The target is the putative N-acetyltransferase YuaI from Aliidongia, possibly a single domain of it: MWSIRSARATDIQAIAKVDVETWQTTYPGMLPDNLLMALDPRQRARQWSRFIAHRPGDTLIAVDEREHVLGFGSCGPQRETLLPYAGEIFTLYVAPDYQGQGVGRQLLVALFQRMIRGGLGSAMLWVLAANPSRYFYERVGGRRVADRLLDMGSFGVPAVAYGWPDLADAVRRAAGARSRID

The starting design is a 72-residue helical minibinder: MSNEEKFKKLQKMLEEIEELLKTQDSSTPEVKKKLEEAEKLILDLYNNMPPEKDMELPALAAMIEAMEEFKQ

The two are predicted to dock like this:
């Protein structure tokens, strides 16, 4: 059993741990082991502390009855204003042991609701084209609305944007379809 | 140095490594040194990237994967 709430200053260390663990479990075999071992939860915690203090309410966490953090996400106004969407999901991470259990879907819906309360009626996000998690966004009603090649000099990294042009509709569709998608 | 400037520097370093590999083995001291410098910049970017910039971190992971291919 879990619930979703706004992150508080006392949650920062747990958020940073999930942040680092998500990297460490997503990228084995893709990243050097020495780089993975050098990821510093204390530095990530400093970044999250600044973000949560500056944008209270824009970071949500999923917690169990023992206050273990199962996942978290963050949102705000679109960073680059390149696409016709007011808001953006910046992060959506679910701890490895809890993936595939609906935590990510409930966090996404809660982030949509947070953005609606903040006056943002639409949202988008960027994801690497090779990331298999992108199909989750399609299943929850995201539409592929842009492609981008991240120019790394002699090679490029494909990314795609998913968009929800009407967050109120997206929340309603998620509520109506929850028994079929989990 | 801004995170945007660090990203551009990293891009240039990867281009330089690729150029060196046209005439050098990945085990040469020059290539190893360049790879090591790039890894330090990647770690700095990760550890200091603001959360609202987090989607750039997966792009950074792909740059690291390209670097690992250079080491073959």
């Amino acid at each position: 059993m879990w619930s979703i709430r706004s992150a508080r200053a006392t949650d920062i260390q747990a958020i940073a741990k999930v942040d680092v663990e998500t990297w460490q479990t997503t990228y084995p075999g893709m990243l050097p082991d020495n780089l993975l071992m050098a990821l510093d939860p204390r530095q990530r915690a400093r970044q999250w502390s600044r973000f949560i203090a500056h944008r209270p309410g824009d970071t949500l966490i999923a917690v169990d009855e023992r206050e273990h953090v199962l996942g978290f996400g963050s949102c705000g106004p679109q960073r680059e204003t390149l696409l016709p969407y007011a808001g953006e999901i910046f992060t959506l991470y679910v701890a490895p042991d809890y993936q595939g259990q609906g935590v990510g879907r409930q966090l996404l819906v809660a982030l949509f609701q947070r953005m609606i309360r903040g006056g943002l009626g639409s949202a988008m996000l960027w994801v690497l084209a090779a990331n298999p998690s992108r199909y989750f966004y399609e299943r929850v009603g995201g539409r592929r609305v842009a492609d981008r090649l991240l120019d790394m000099g002699s090679f490029g990294v494909p990314a795609v944007a998913y968009g929800w042009p009407d967050l109120a509709d997206a929340v309603r569709r998620a509520a109506g379809a929850r028994s079929r998608i989990d | 140095m801004s995170n945007e400037e660090k990203f551009k520097k990293l891009q240039k370093m990867l281009e330089e490594i690729e150029e060196l590999l046209k005439t050098q083995d990945s085990s040469t001291p020059e290539v190893k040194k360049k790879l090591e410098e790039a890894e330090k910049l990647i770690l700095d970017l990760y550890n200091n990237m603001p959360p609202e910039k987090d989607m750039e971190l997966p792009a950074l992971a792909a740059m690291i994967e390209a670097m690992e291919e250079f080491k073959q």

The binder's third helix runs past target Trp23, Tyr27, Phe51 and the strand residues Trp126, Leu128, Leu150 and Val157. Its second helix meets the target from Leu35 to Arg44, and its first reaches the loop around target Asp151. All structures here are models, so every effect on binding is a prediction. Each variant is built on the baseline, the best design so far.

## Variant 1: Y46R, N47I

With Y46R and N47I, the binder likely ranks below the baseline. Binder Tyr46 hydrogen-bonds to target Asp19 and lies against Trp23, Leu39 and Arg44, while binder Asn47 bonds to the target's Asp40 backbone. The variant cannot be placed reliably, but arginine near target Arg44 may be repelled, and isoleucine's side chain cannot hydrogen-bond.

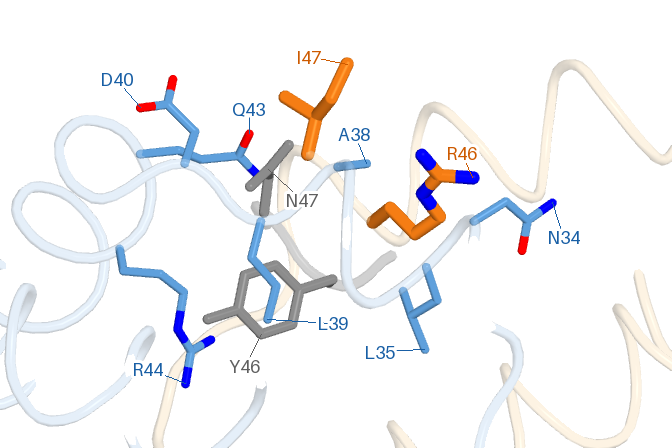
Y46R and N47I near target Leu39, Asp40 and Arg44, with old side chains gray, new ones orange and target residues blue. Dashes in these pictures mark polar contacts in a single prediction; the text follows the consensus of the predictions, so the two can differ.

## Variant 2: E52K, A61P, A62M

What E52K, A61P and A62M do to predicted binding is reduce it. In the baseline, these positions meet target Arg79, Tyr27 and Val157, respectively. The new arrangement is uncertain; lysine could repel Arg79, proline could disrupt the helix, and methionine may need more room than alanine leaves.

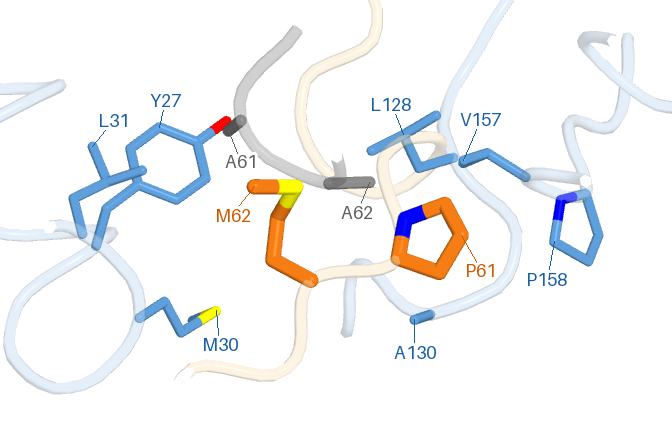
A61P and A62M, laid onto the earlier pose, near target Tyr27, Leu31 and Val157.

## Variant 3: N47Y, M49W

In the model, N47Y with M49W seems unfavorable to binding. Binder Asn47 sits against target Gln43, and the backbone of binder Met49 bonds to target Arg44. Large rings might crowd this end of the second helix, though no dependable pose shows it.

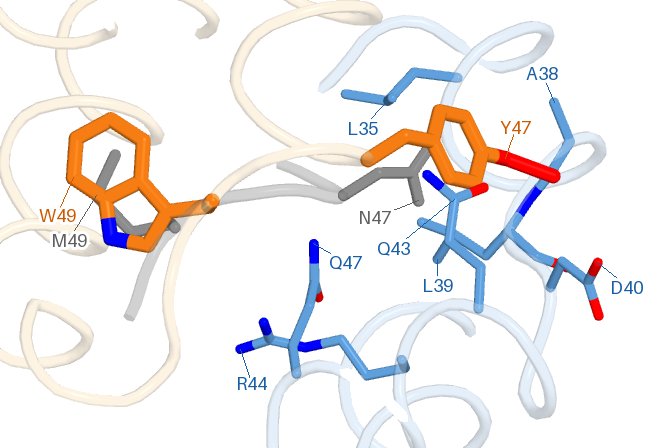
N47Y and M49W beside target Asp40, Gln43 and Arg44.

## Variant 4: E18A, N47F

E18A with N47F is computed to bind more weakly. Neither new side chain can make its predecessor's hydrogen bond, from binder Glu18 to target Ser154 or from binder Asn47 to target Asp40. Either loss could matter, and the new contacts are unresolved.

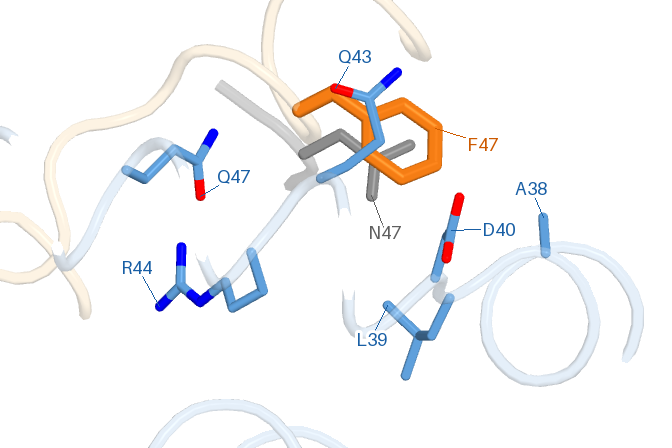
N47F beside target Leu39, Asp40 and Gln43.

## Variant 5: N47L, I64V

With N47L and I64V, the binder is expected to rank below the baseline. Valine shortens binder Ile64, which rests on target Leu31, Pro32 and Leu35. The pose is again uncertain, but leucine is close to asparagine in size, so the shortfall shared by the Asn47 variants may reflect lost polarity more than bulk. Each, however, carries another substitution.

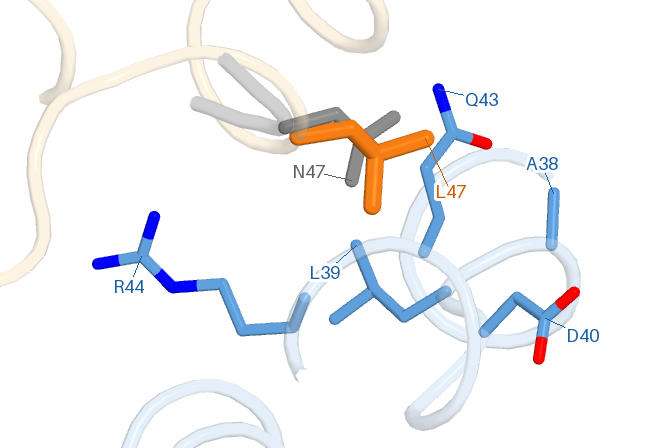
N47L near target Asp40, Gln43 and Arg44.

## Variant 6: L57Q, P58Y

L57Q and P58Y do essentially nothing to predicted binding. Binder Leu57 touches target Trp23, and binder Pro58 touches target Leu128. Without a trustworthy pose, we cannot tell whether both substitutions are tolerated or one offsets the other.

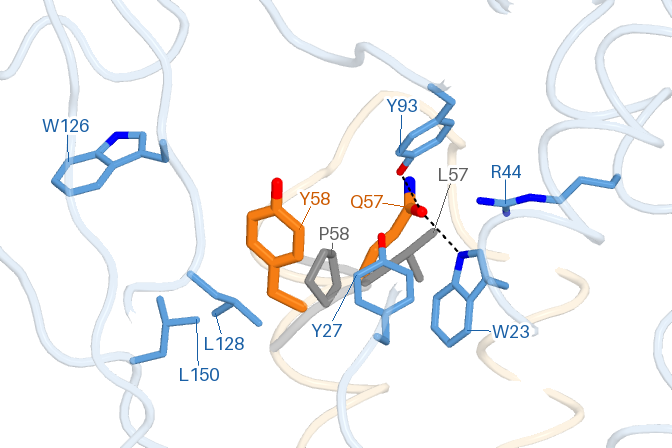
L57Q and P58Y near target Trp23, Tyr27 and Leu128.

## Variant 7: Q11H, L43E, E65T

Q11H, L43E and E65T together appear unfavorable to modeled binding. Binder Gln11 bonds to the target's Asp151 backbone, binder Leu43 nestles against target Leu35, Ala38 and Leu39, and binder Glu65 only grazes target Met30. Putting a charge into Leu43's nonpolar patch is a plausible cost, although the variant's placement is unclear.

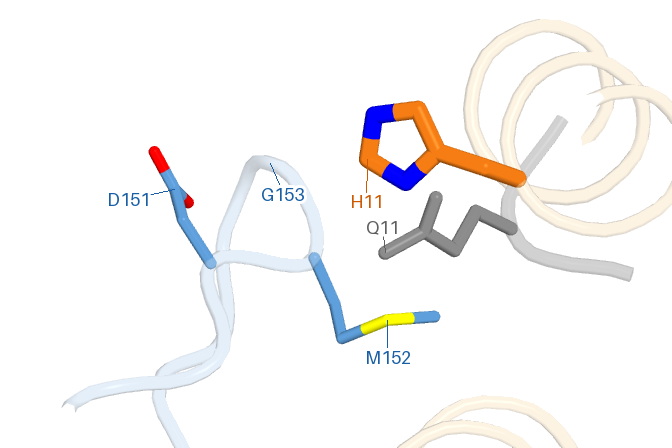
Q11H beside target Asp151, Met152 and Gly153.

## Variant 8: P51W, L57D

The computed result for P51W and L57D is weaker binding. Binder Pro51 fits against target Gln47, Trp48 and Phe51, where tryptophan may be too large, and aspartate is a poor substitute for leucine against target Trp23. Neither inference has a reliable pose behind it.

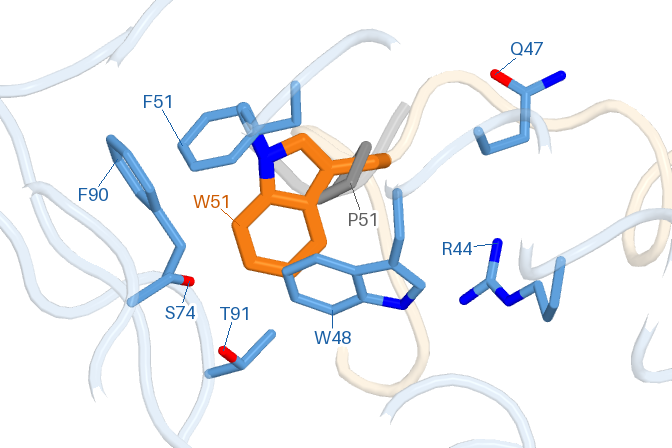
P51W near target Gln47, Trp48 and Phe51.

## Variant 9: Y46M, P51I, D54S

With Y46M, P51I and D54S, the binder likely ranks far above the baseline, and all three are carried forward. The binder shifts on the target. Its Met46 gives up tyrosine's bond to target Asp19 but settles against Trp23, Leu35, Leu36 and Leu39, keeping the backbone bond to Arg44. Binder Ile51 retains proline's partners, while binder Ser54 trades a salt bridge with target Arg44 for a hydrogen bond to target Glu88.

Better nonpolar fit is a reasonable explanation, but no single substitution can be credited.

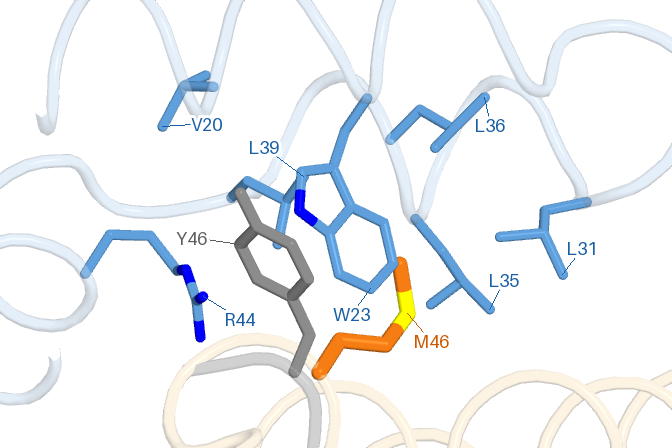
Y46M among target Trp23, Leu35, Leu36 and Leu39.

## Variant 10: Q11R, E39R

The predicted effect of Q11R and E39R is to reduce binding. Binder Gln11 now rests on target Met152, and binder Glu39 bonds to target Asn34 and touches Leu35. Both arginines merely brush the target, and in the shifted pose binder Met46 leaves target Leu36. New contacts with target Phe155 apparently do not compensate.

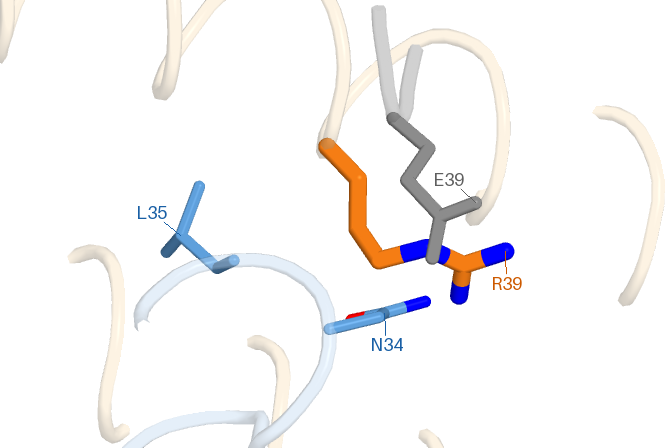
E39R beside target Asn34 and Leu35.

## Variant 11: A59Q, E65Y

A59Q with E65Y seems favorable to binding in the model, and this becomes the baseline. Binder Ala59 hardly reaches target Leu150, whereas glutamine extends across Leu128, Leu150, Val157 and Ala159 and hydrogen-bonds to the backbones of Arg148 and Val157. An amide suits such exposed strand edges because it can both donate and accept.

As the pose shifts, binder position 65 moves from target Phe155 to the loop from Gly29 to Pro32, where tyrosine lies along the chain and bonds to the Gly29 backbone. Either substitution, or both, could supply the gain.

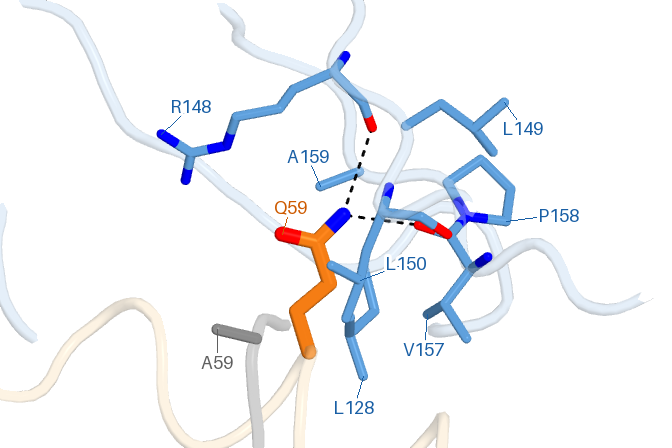
A59Q among target Leu128, Arg148, Leu150 and Val157.

## Variant 12: Q59R, A61W, I64L

Q59R, A61W and I64L are computed to weaken binding greatly. Binder Arg59 loses glutamine's backbone bonds and only skims target Leu150 and Met152. Binder Trp61 adds target Tyr27, Met30 and Leu128 to alanine's contact with Leu31, and position 64 moves from target Pro32 to Leu31. The binder shifts, its Leu14 and Glu18 leaving target Met152, so the tryptophan may gain its contacts by displacing the rest.

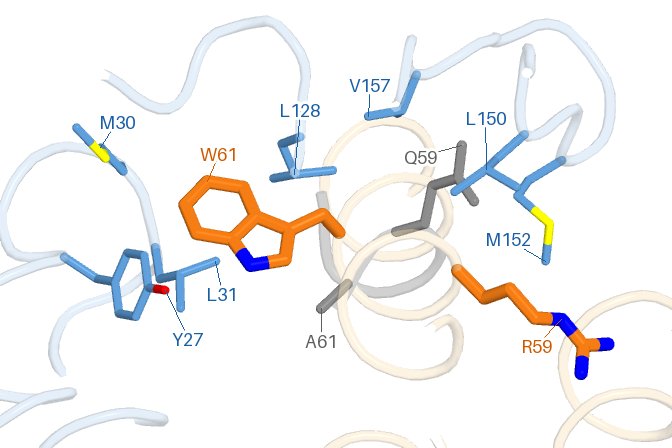
Q59R and A61W near target Tyr27, Leu31, Leu128 and Leu150.

## Variant 13: I51K, M55Q, Y65I

With I51K, M55Q and Y65I, the binder is expected to fall far below the baseline. Binder Lys51 still touches target Trp48 and Phe51 but brings a positive charge close to Arg44. In a shifted pose, position 55 moves from target Arg79 to Trp126, and binder Ile65 abandons the target's Gly29 loop for Phe155 and Val157. Repulsion and the lost tyrosine contacts are both plausible causes.

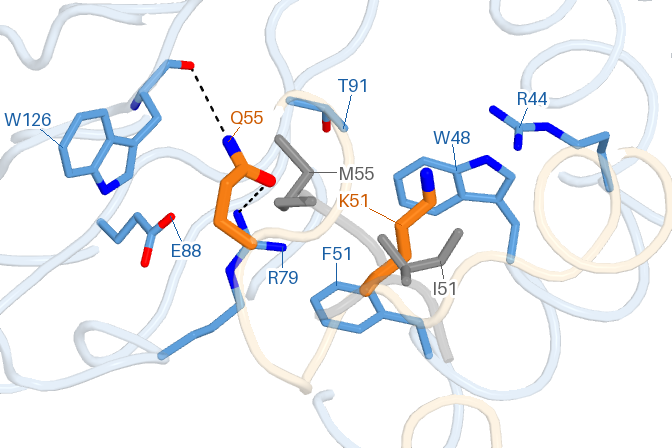
I51K and M55Q near target Arg44, Trp48, Phe51 and Trp126.

## Variant 14: M46V, P58I

What M46V and P58I do to predicted binding is improve it, and both join the baseline. Binder Val46 loses methionine's reach to target Leu35 and Leu39 but keeps Trp23 and the backbone bond to Arg44. Binder Ile58 spans target Trp23, Tyr27 and Leu128, where proline touched only Trp23, and binder Met55 moves from target Arg79 to Trp126. Filling this nonpolar hollow probably helps, though the pair is not separated.

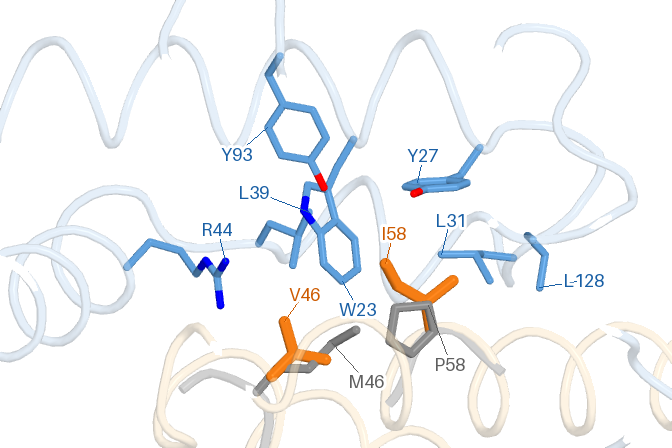
M46V and P58I near target Trp23, Tyr27, Leu39 and Leu128.

## Variant 15: L21S, I58S

L21S with I58S appears strongly unfavorable to modeled binding. Binder Ser21 still touches target Phe155, though with less surface than leucine offers. Binder Ser58 keeps target Trp23 but loses Tyr27 and Leu128, which fits the idea that this hollow prefers a substantial nonpolar side chain.

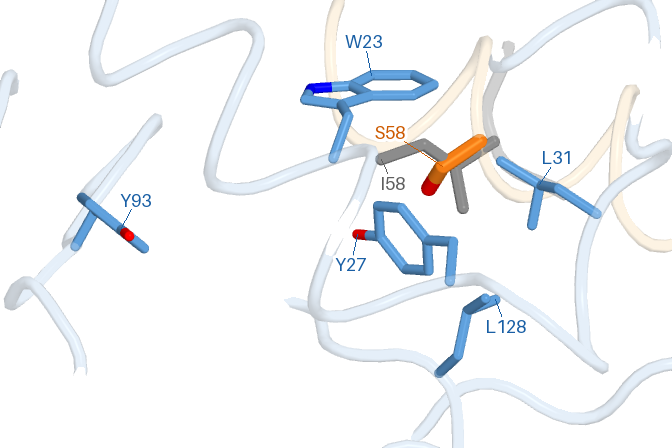
I58S beside target Trp23, Tyr27 and Leu128.

## Variant 16: I42Q, M55L

Computed binding for I42Q with M55L is much weaker. Binder Ile42 leans on target Leu35, whereas glutamine finds no lasting partner. Binder Met55 lies across target Trp126, Val127 and Leu128; leucine keeps only Trp126 of these and adds Arg148, while binder Gln59 loses a hydrogen bond to that arginine. Methionine's unbranched chain may follow this strand better.

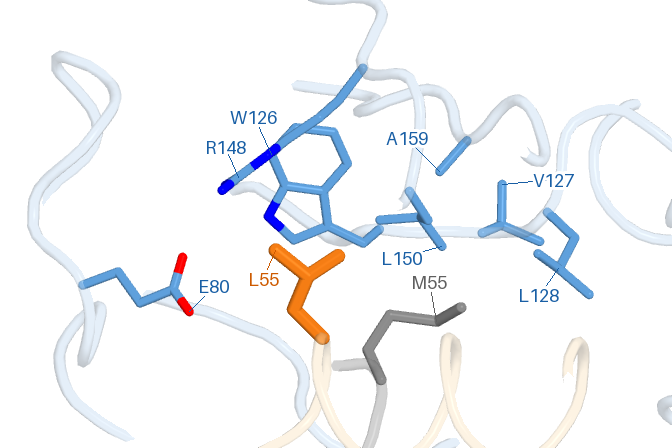
M55L near target Trp126, Val127, Leu128 and Arg148.

## The final design

The best design is variant 14, carrying Y46V, P51I, D54S, P58I, A59Q and E65Y: MSNEEKFKKLQKMLEEIEELLKTQDSSTPEVKKKLEEAEKLILDLVNNMPIEKSMELIQLAAMIYAMEEFKQ

It is predicted to bind far better than the start, with a confidently modeled interface.

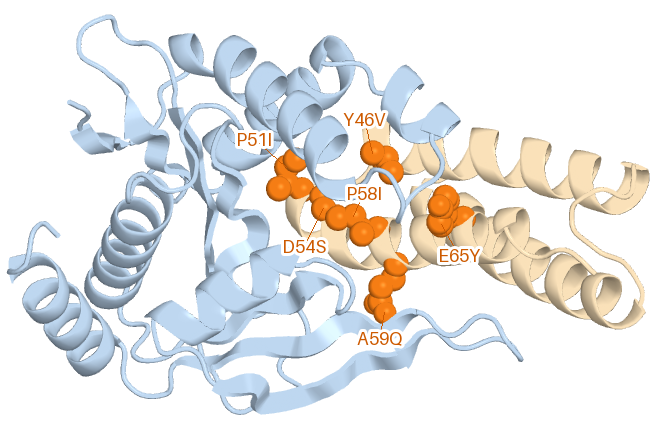
The final complex, with the target pale blue, the binder pale orange and side chains that differ from the start as orange spheres.

## What this target wants

The predictions favor a largely nonpolar third helix with well-placed hydrogen bonds, though every preference comes from combined substitutions. Binder position 51 suits isoleucine against target Trp48 and Phe51, position 55 methionine along target Trp126 to Leu128, and position 58 isoleucine between target Trp23, Tyr27 and Leu128. Binder Gln59 bonds to the target's strand backbone, Tyr65 covers the target's Gly29 loop, and position 61 is best left as alanine among those tried.

On the second helix, the models favor nonpolar residues at 42 and 43 against target Leu35, valine or methionine at 46 against target Trp23, and polar Asn47 beside target Gln43. The first helix, helped by binder Met63, holds the loop bearing target Met152 and Phe155.

They disfavor positive charge near target Arg44, arginine at binder position 59, large rings at 51 or 61, proline at 61, hydrophobic replacements for Asn47, and polar or charged residues at 42 and 43, along with serine at 58.